# Fitting a nanobody to a charged surface

How does a binder grip a surface that mixes positive, negative and oily side chains? Charges need partners to offset the water they lose, while nonpolar groups need a close fit. The target here, a DUF4440 domain-containing protein from Alphaproteobacteria, poses this problem to a nanobody. Every structure and binding outcome below is computed, not measured.

Target: MRSTGARDHEELKRLNARINDAENRGDRVFLAAVLAPKFAFQRADPERTVDDAGTFLQKVAPGGERTIRVLKPIQLFNDRALVQCIVTQGGRDYHNLRLFVRRDEEWKLLAWANEPH

Starting nanobody: QVQLVESGGGVVQTGDSLMLSCTVSGHIFSDSATGWFRQTPRKQREFVAAIDGSGSSTIYGNSVKGRFTVSRDNAKNMVYLRMNSLKPEDTAVYFCAVDKMPGGFARSSALYDYWGQGTQVTVSS

Modelled complex:
């Protein structure tokens, strides 16, 4: 029998890949559904701009060329998970840190920050 | 084209049992996990249960663990949800859904690709 932690790890890996794909397609409906309330995203720009859910979703557009590699291990803390991933876009790598929370048995993205790698 | 049809819903009394069925048609059923979700008008959709493609692994939401059992019969392309000890708070529209990834198995509704139309379950006090 597979442990609960192994199941969560695989689910989070797949969820992060689907978030990447949704960003490339401009799928705002999918992205809105996976964000937790009070979602915040600190961008990699010099000003460290922080987008809330509405602003993040407005910036989503189709035609992206992002690829993603989820790094191991995913750190699990009961109903919280910390995921690191490398997203490559335009020939540049960005290190992403994503905090997920479990709400109603589902993982939702609460906080996100990225930096040039 | 994958189609899912739920059946078996109805009106029952507190303490009763009910079995829902999900008929899955299409070319990806035997390797794909099936999940059950429920929705009321006042609450967000809630995960109920999931079963992997082989039927060897199951997951249950905390509110139904110990009362509900998910099972499957791959020869008949059917997935079942047996609901025992029903309570008024189990009243909802129940949906089955399929995760198209072979070997997939998830609680998150965001990972399910195909959805049925839903069947109403009403539990009277």
């Amino acid at each position: 029998m597979r442990s609960t932690g192994a199941r969560d790890h695989e689910e989070l890996k797949r969820l992060n890949a689907r978030i990447n794909d949704a960003e490339n397609r401009g799928d705002r409906v999918f992205l809105a559904a996976v964000l937790a309330p009070k979602f915040a995203f600190q961008r990699a720009d010099p000003e460290r701009t922080v987008d809330d859910a509405g602003t993040f979703l407005q910036k989503v557009a189709p035609g992206g060329e992002r690829t993603i590699r989820v790094l191991k291990p995913i750190q699990l803390f009961n109903d919280r998970a910390l995921v690191q991933c490398i997203v490559t876009q335009g020939g540049r790598d960005y290190h992403n840190l994503r905090l997920f929370v479990r709400r109603d048995e589902e993982w939702k993205l609460l906080a996100w920050a990225n930096e040039p790698h | 084209q994958v189609q899912l049809v739920e059946s078996g819903g109805g009106v029952v009394q507190t303490g009763d049992s009910l079995m829902l069925s999900c008929t899955v048609s299409g070319h990806i059923f035997s390797d794909s996990a099936t999940g059950w979700f429920r929705q009321t008008p006042r609450k967000q959709r809630e995960f109920v249960a999931a079963i992997d493609g082989s039927g060897s692994s199951t997951i249950y939401g905390n509110s139904v663990k110990g009362r509900f059992t998910v099972s499957r019969d791959n020869a008949k392309n059917m997935v079942y949800l047996r609901m025992n000890s029903l309570k008024p708070e189990d009243t909802a529209v129940y949906f089955c859904a399929v995760d198209k990834m072979p070997g997939g198995f998830a609680r998150s509704s965001a990972l399910y690709d195909y959805w049925g139309q839903g069947t109403q379950v009403t539990v009277s006090s």

Numbering runs sequentially along each chain, not by an antibody scheme. All substitutions are in the binder.

## Variant 1

In CDR2, S57 has no steady target contact. How does S to D at position 57 rate as a change to binding?

Prediction: Beneficial, most likely. D57 forms a salt bridge with target R7, probably supplying a useful counter-charge, and binder N62 gains a backbone hydrogen bond to target E105. This becomes the best design so far.

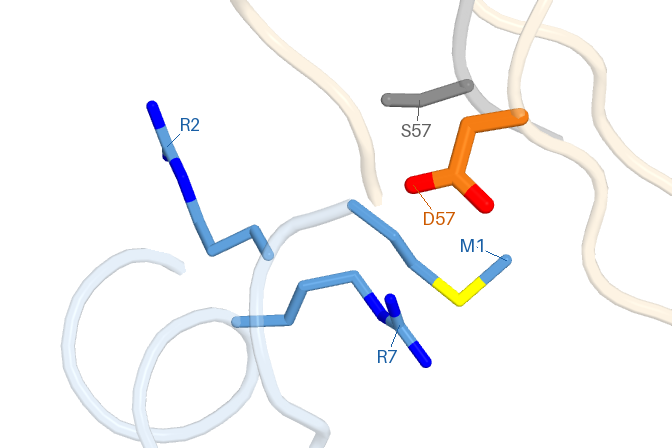
S to D at position 57 near target M1, R2 and R7, with the old side chain gray, the new one orange and target residues blue. Throughout, dashed lines are the polar contacts of just the one model drawn; the description keeps to bonds found in a majority of the models.

## Variant 2

This variant changes D to N at position 57 and, in CDR3, G to S at 103, Y to G at 112 and D to E at 113. D57 pairs with target R7 and D113 with target R18, which Y112 grazes; G103 has no steady contact. Is this an improvement or a regression?

Prediction: A large regression, with no reliable binding pose. Losing the charge at 57 may contribute, but the four substitutions cannot be separated.

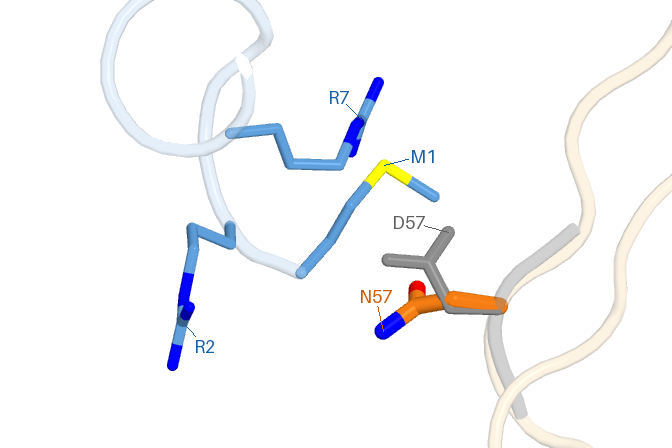
D to N at position 57, overlaid on the earlier pose, near target M1, R2 and R7.

## Variant 3

D57 still pairs with target R7. With D to T at position 57 alone, would binding suffer?

Prediction: Yes, it would. T57 only brushes R7. Neutral serine and threonine both trail aspartate, suggesting that the charge matters, so D57 stays.

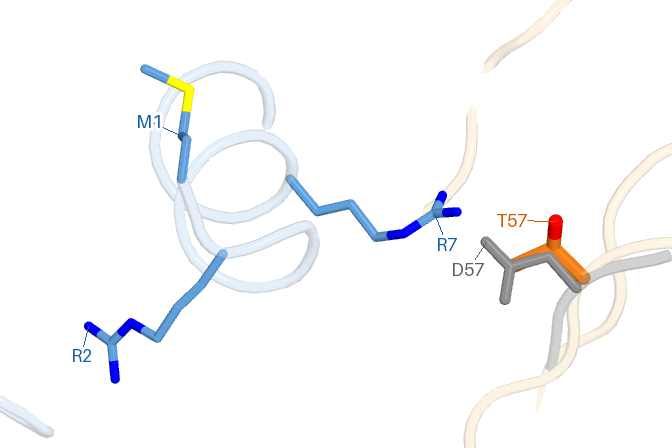
D to T at position 57 beside target M1, R2 and R7.

## Variant 4

In CDR3, S109 makes backbone and side-chain hydrogen bonds to target E106. Should S to N at position 109 bind worse than the best design so far?

Prediction: Yes, worse. N109 makes the same kinds of bonds, so the contacts do not explain the decline. S109 is retained.

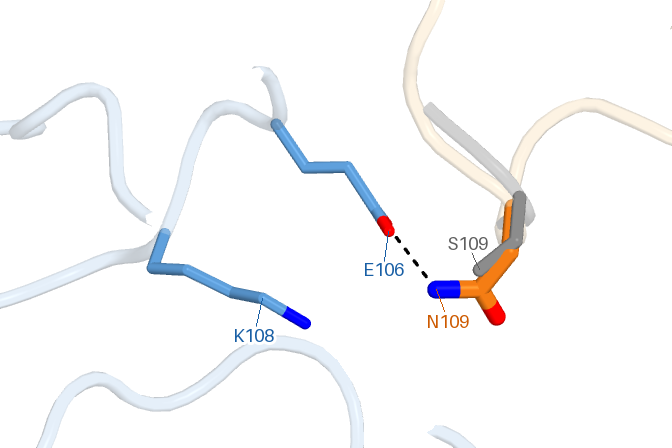
S to N at position 109 beside target E106 and K108.

## Variant 5

CDR3's R107 has a backbone hydrogen bond to target E11 and rests against target E105, but lies near the target's like-charged R7 and R102. How does R to N at position 107 alter the interaction?

Prediction: It is greatly diminished, and no dependable pose emerges. Arginine's reach and charge among the target's acids probably outweigh any repulsion. R107 stays.

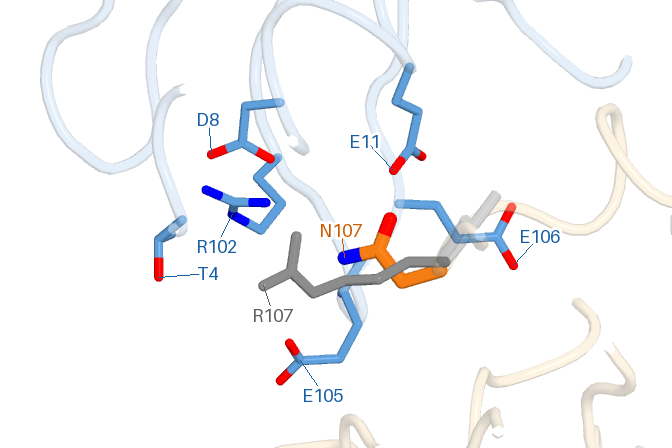
R to N at position 107, overlaid on the earlier pose, near target D8, E11, R102 and E105.

## Variant 6

Next along the loop, S108 sits against target E11, with a backbone hydrogen bond to it. How does S to R at position 108 rate?

Prediction: Very harmful, most likely. The model finds no convincing pose. Although a nearby glutamate could suit arginine, there may be too little room, and serine is kept.

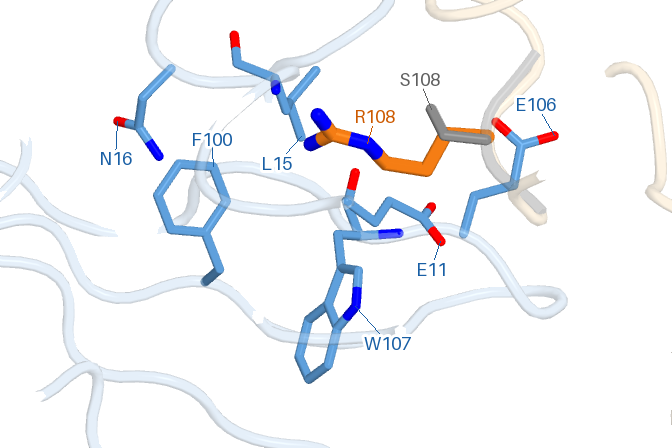
S to R at position 108, overlaid on the earlier pose, near target E11, L15, E106 and W107.

## Variant 7

This variant combines G to N at position 103, S to R at 108, A to W at 110 and Y to M at 112. G103 lacks steady contact, S108 meets target E11, A110 touches target F30 and has a backbone bond to target R18, and Y112 skims R18. Improvement or regression?

Prediction: A large regression, without a trustworthy pose. R108 alone gives the same result, so this says little about the other three. None is kept.

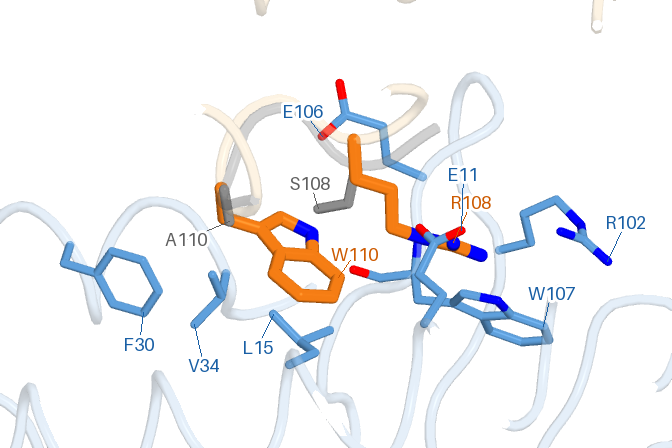
A to W at position 110 and S to R at 108, overlaid on the earlier pose, near target E11, L15, F30 and V34.

## Variant 8

A110 rests on target F30 and has a backbone hydrogen bond to target R18. Would A to L at position 110 make binding suffer?

Prediction: No, it would improve. L110 keeps that bond and nestles against the target's helical L15, F30, A33 and V34, while binder L111 also reaches L15. Leucine probably fills a hydrophobic patch that alanine leaves partly uncovered. It is carried forward.

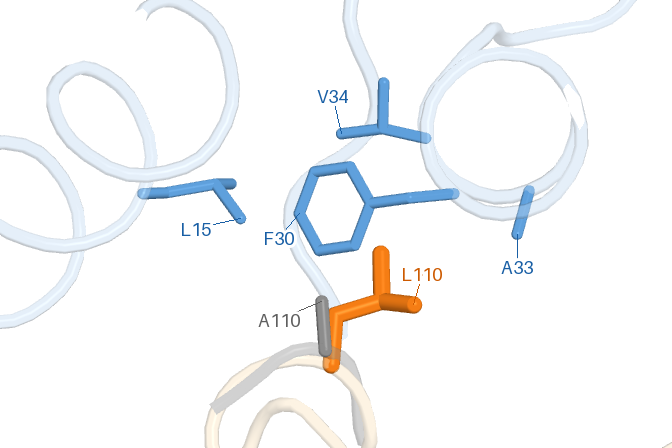
A to L at position 110 among target L15, F30, A33 and V34.

## Variant 9

Here the substitutions are M to G at position 101, S to A at 109, L to I at 110 and L to F at 111. M101 lies against target R14, S109 bonds to target E106, L110 covers the hydrophobic patch, and L111 contacts target E11, R14, L15 and R18. Should this variant bind worse?

Prediction: Yes, far worse, with no credible pose. Trimming two contact residues while reshaping two others may spoil the fit, though no single cause is isolated. All are discarded.

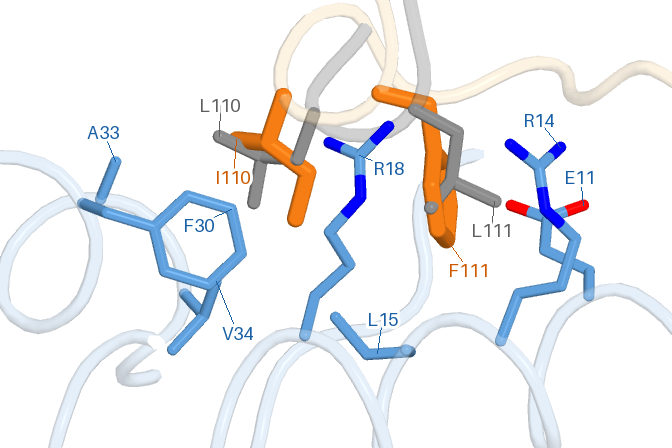
L to I at position 110 and L to F at 111 near target L15, R18, F30 and V34.

## Variant 10

In CDR3, A106 touches target E11, and D113 forms a salt bridge with target R18. How do A to H at position 106 and D to Q at 113 alter the interaction?

Prediction: It is sharply diminished, leaving the pose uncertain. Histidine may crowd E11, and glutamine cannot balance R18's charge. Either could be responsible, and neither is kept.

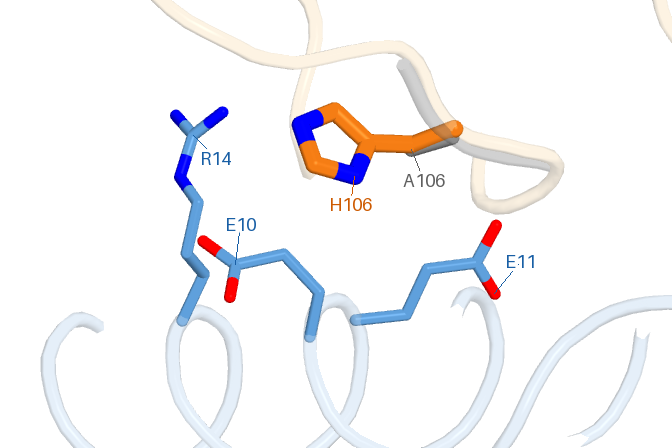
A to H at position 106 near target E10, E11 and R14.

## Variant 11

M101 leans on target R14, and S109 hydrogen-bonds to target E106. How do M to E at position 101 and S to R at 109 rate together?

Prediction: Beneficial, most likely. E101 still lies against R14. R109 keeps the backbone bond to E106 and adds packing and a salt bridge there, despite the target's positive K108 nearby. Better charge matching is a plausible reason, but the credit belongs to the pair, and both are carried forward.

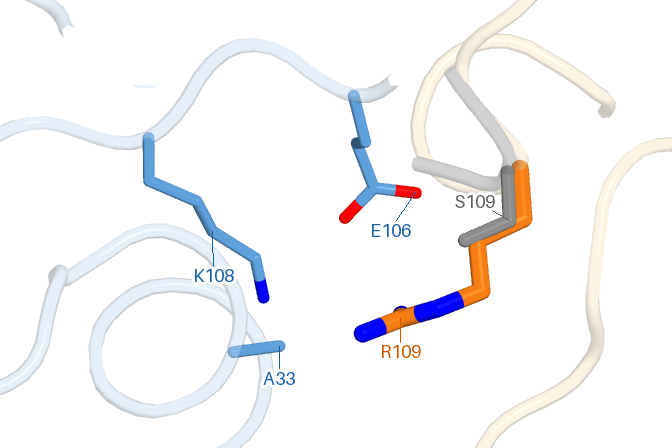
S to R at position 109 near target A33, E106 and K108.

## Variant 12

CDR3's F105 packs against target R2 and R7. Is F to I at position 105 an improvement or a regression?

Prediction: Neither; it performs on par. I105 hardly reaches R7. However, binder D57 regains its bridge to R7, which had lapsed, and binder E101 trades packing for salt bridges with target R14 and R18. These shifts may offset the lost ring contacts. The best design so far is unchanged.

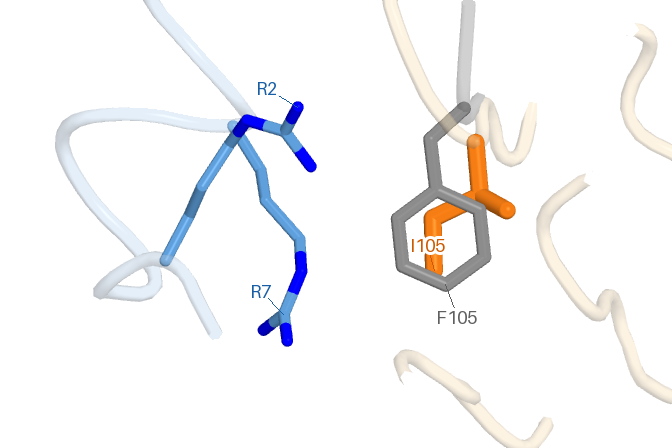
F to I at position 105 beside target R2 and R7.

## Variant 13

This variant joins F to I at position 105 with D to N at 52, G to S at 53 and S to N at 54. F105 contacts target R2 and R7, while the three CDR2 residues have no steady partners. Would binding suffer?

Prediction: No, it would improve. The new CDR2 residues still make no steady contact, and I105 only grazes R7. Binder D57 leaves target M1 and bridges to R7, and binder R107 no longer sits near target R102. Since I105 alone is neutral, the CDR2 trio may help indirectly, perhaps through loop shape. All four are kept.

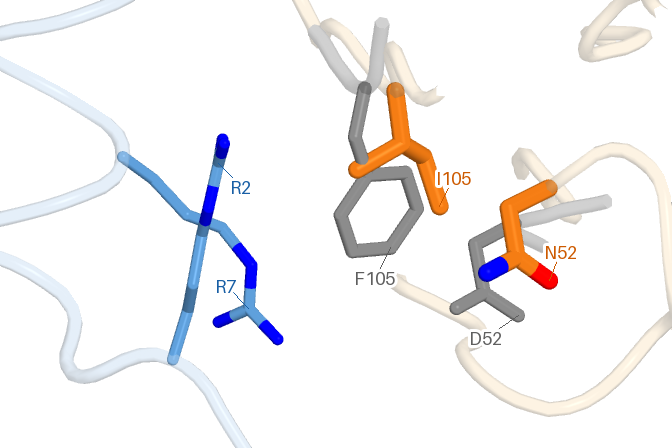
F to I at position 105 and D to N at 52, with target R2 and R7.

## Variant 14

L110 covers target L15, F30, A33 and V34, and L111 lies along target E11, R14, L15 and R18. Should L to F at position 110 with L to N at 111 bind worse?

Prediction: Yes, much worse, and no clear pose is found. Phenylalanine may be too bulky, or asparagine too polar; the pairing leaves this open. Both leucines stay.

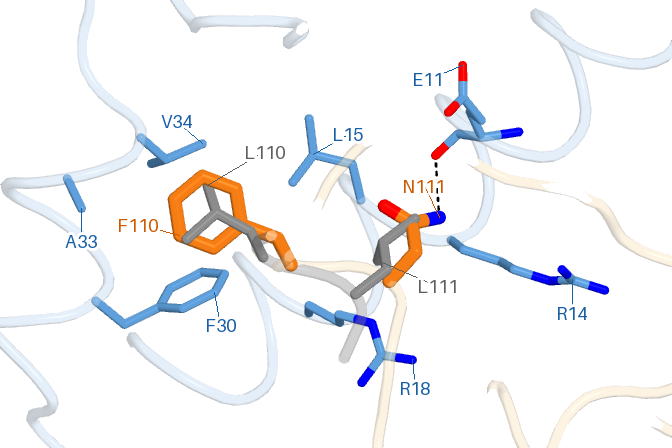
L to F at position 110 and L to N at 111 near target L15, R18, F30 and V34.

## Variant 15

S108 now only lightly touches target E11 and E106. How does S to R at position 108 alter the interaction in this setting?

Prediction: It is greatly diminished. R108 forms salt bridges with target D8 and E11 and packs against E106 and W107, but approaches the target's positive R102. Binder N62 and R107 lose their bonds to target E105, although R107 gains a bridge to D8. As before, arginine seems hard to accommodate, and its new bridges apparently cannot repay the disruption. S108 stays.

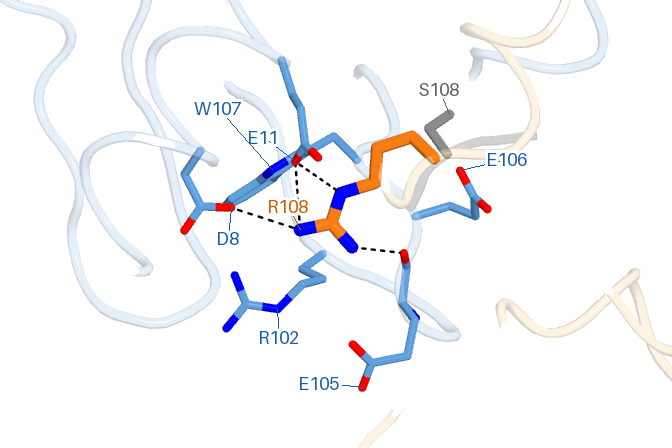
S to R at position 108 among target D8, E11, R102, E105, E106 and W107.

## The resulting design

Variant 13 is the best overall, carrying the substitutions from variants 1, 8, 11 and 13. It is predicted to bind far better than the start, with a confidently modelled interface.

Final nanobody: QVQLVESGGGVVQTGDSLMLSCTVSGHIFSDSATGWFRQTPRKQREFVAAINSNGSDTIYGNSVKGRFTVSRDNAKNMVYLRMNSLKPEDTAVYFCAVDKEPGGIARSRLLYDYWGQGTQVTVSS

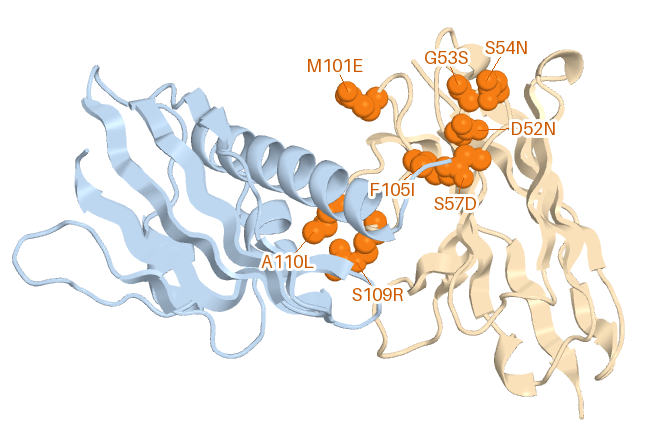
The whole final complex, with the target pale blue, the binder pale orange and side chains that differ from the start as orange spheres.

## What this target wants

The predictions favor a hydrophobic anchor surrounded by matched charges. Leucine at binder position 110 covers target L15, F30, A33 and V34, with L111 packed alongside. Acidic binder side chains face the target's arginines: D57 pairs with R7, D99 with R14 and D113 with R18, while E101 lies against R14. Binder R107 and R109 pair with target E105 and E106, respectively. Binder I59 adds packing on R7, and framework N62 also holds E105.

The predictions argue against arginine in place of the small serine at 108, a neutral residue at 57, and asparagine at 107 or 109. Other replacements for the two leucines, and changes at 106 and 113, fare badly only in combinations, so their individual costs remain uncertain.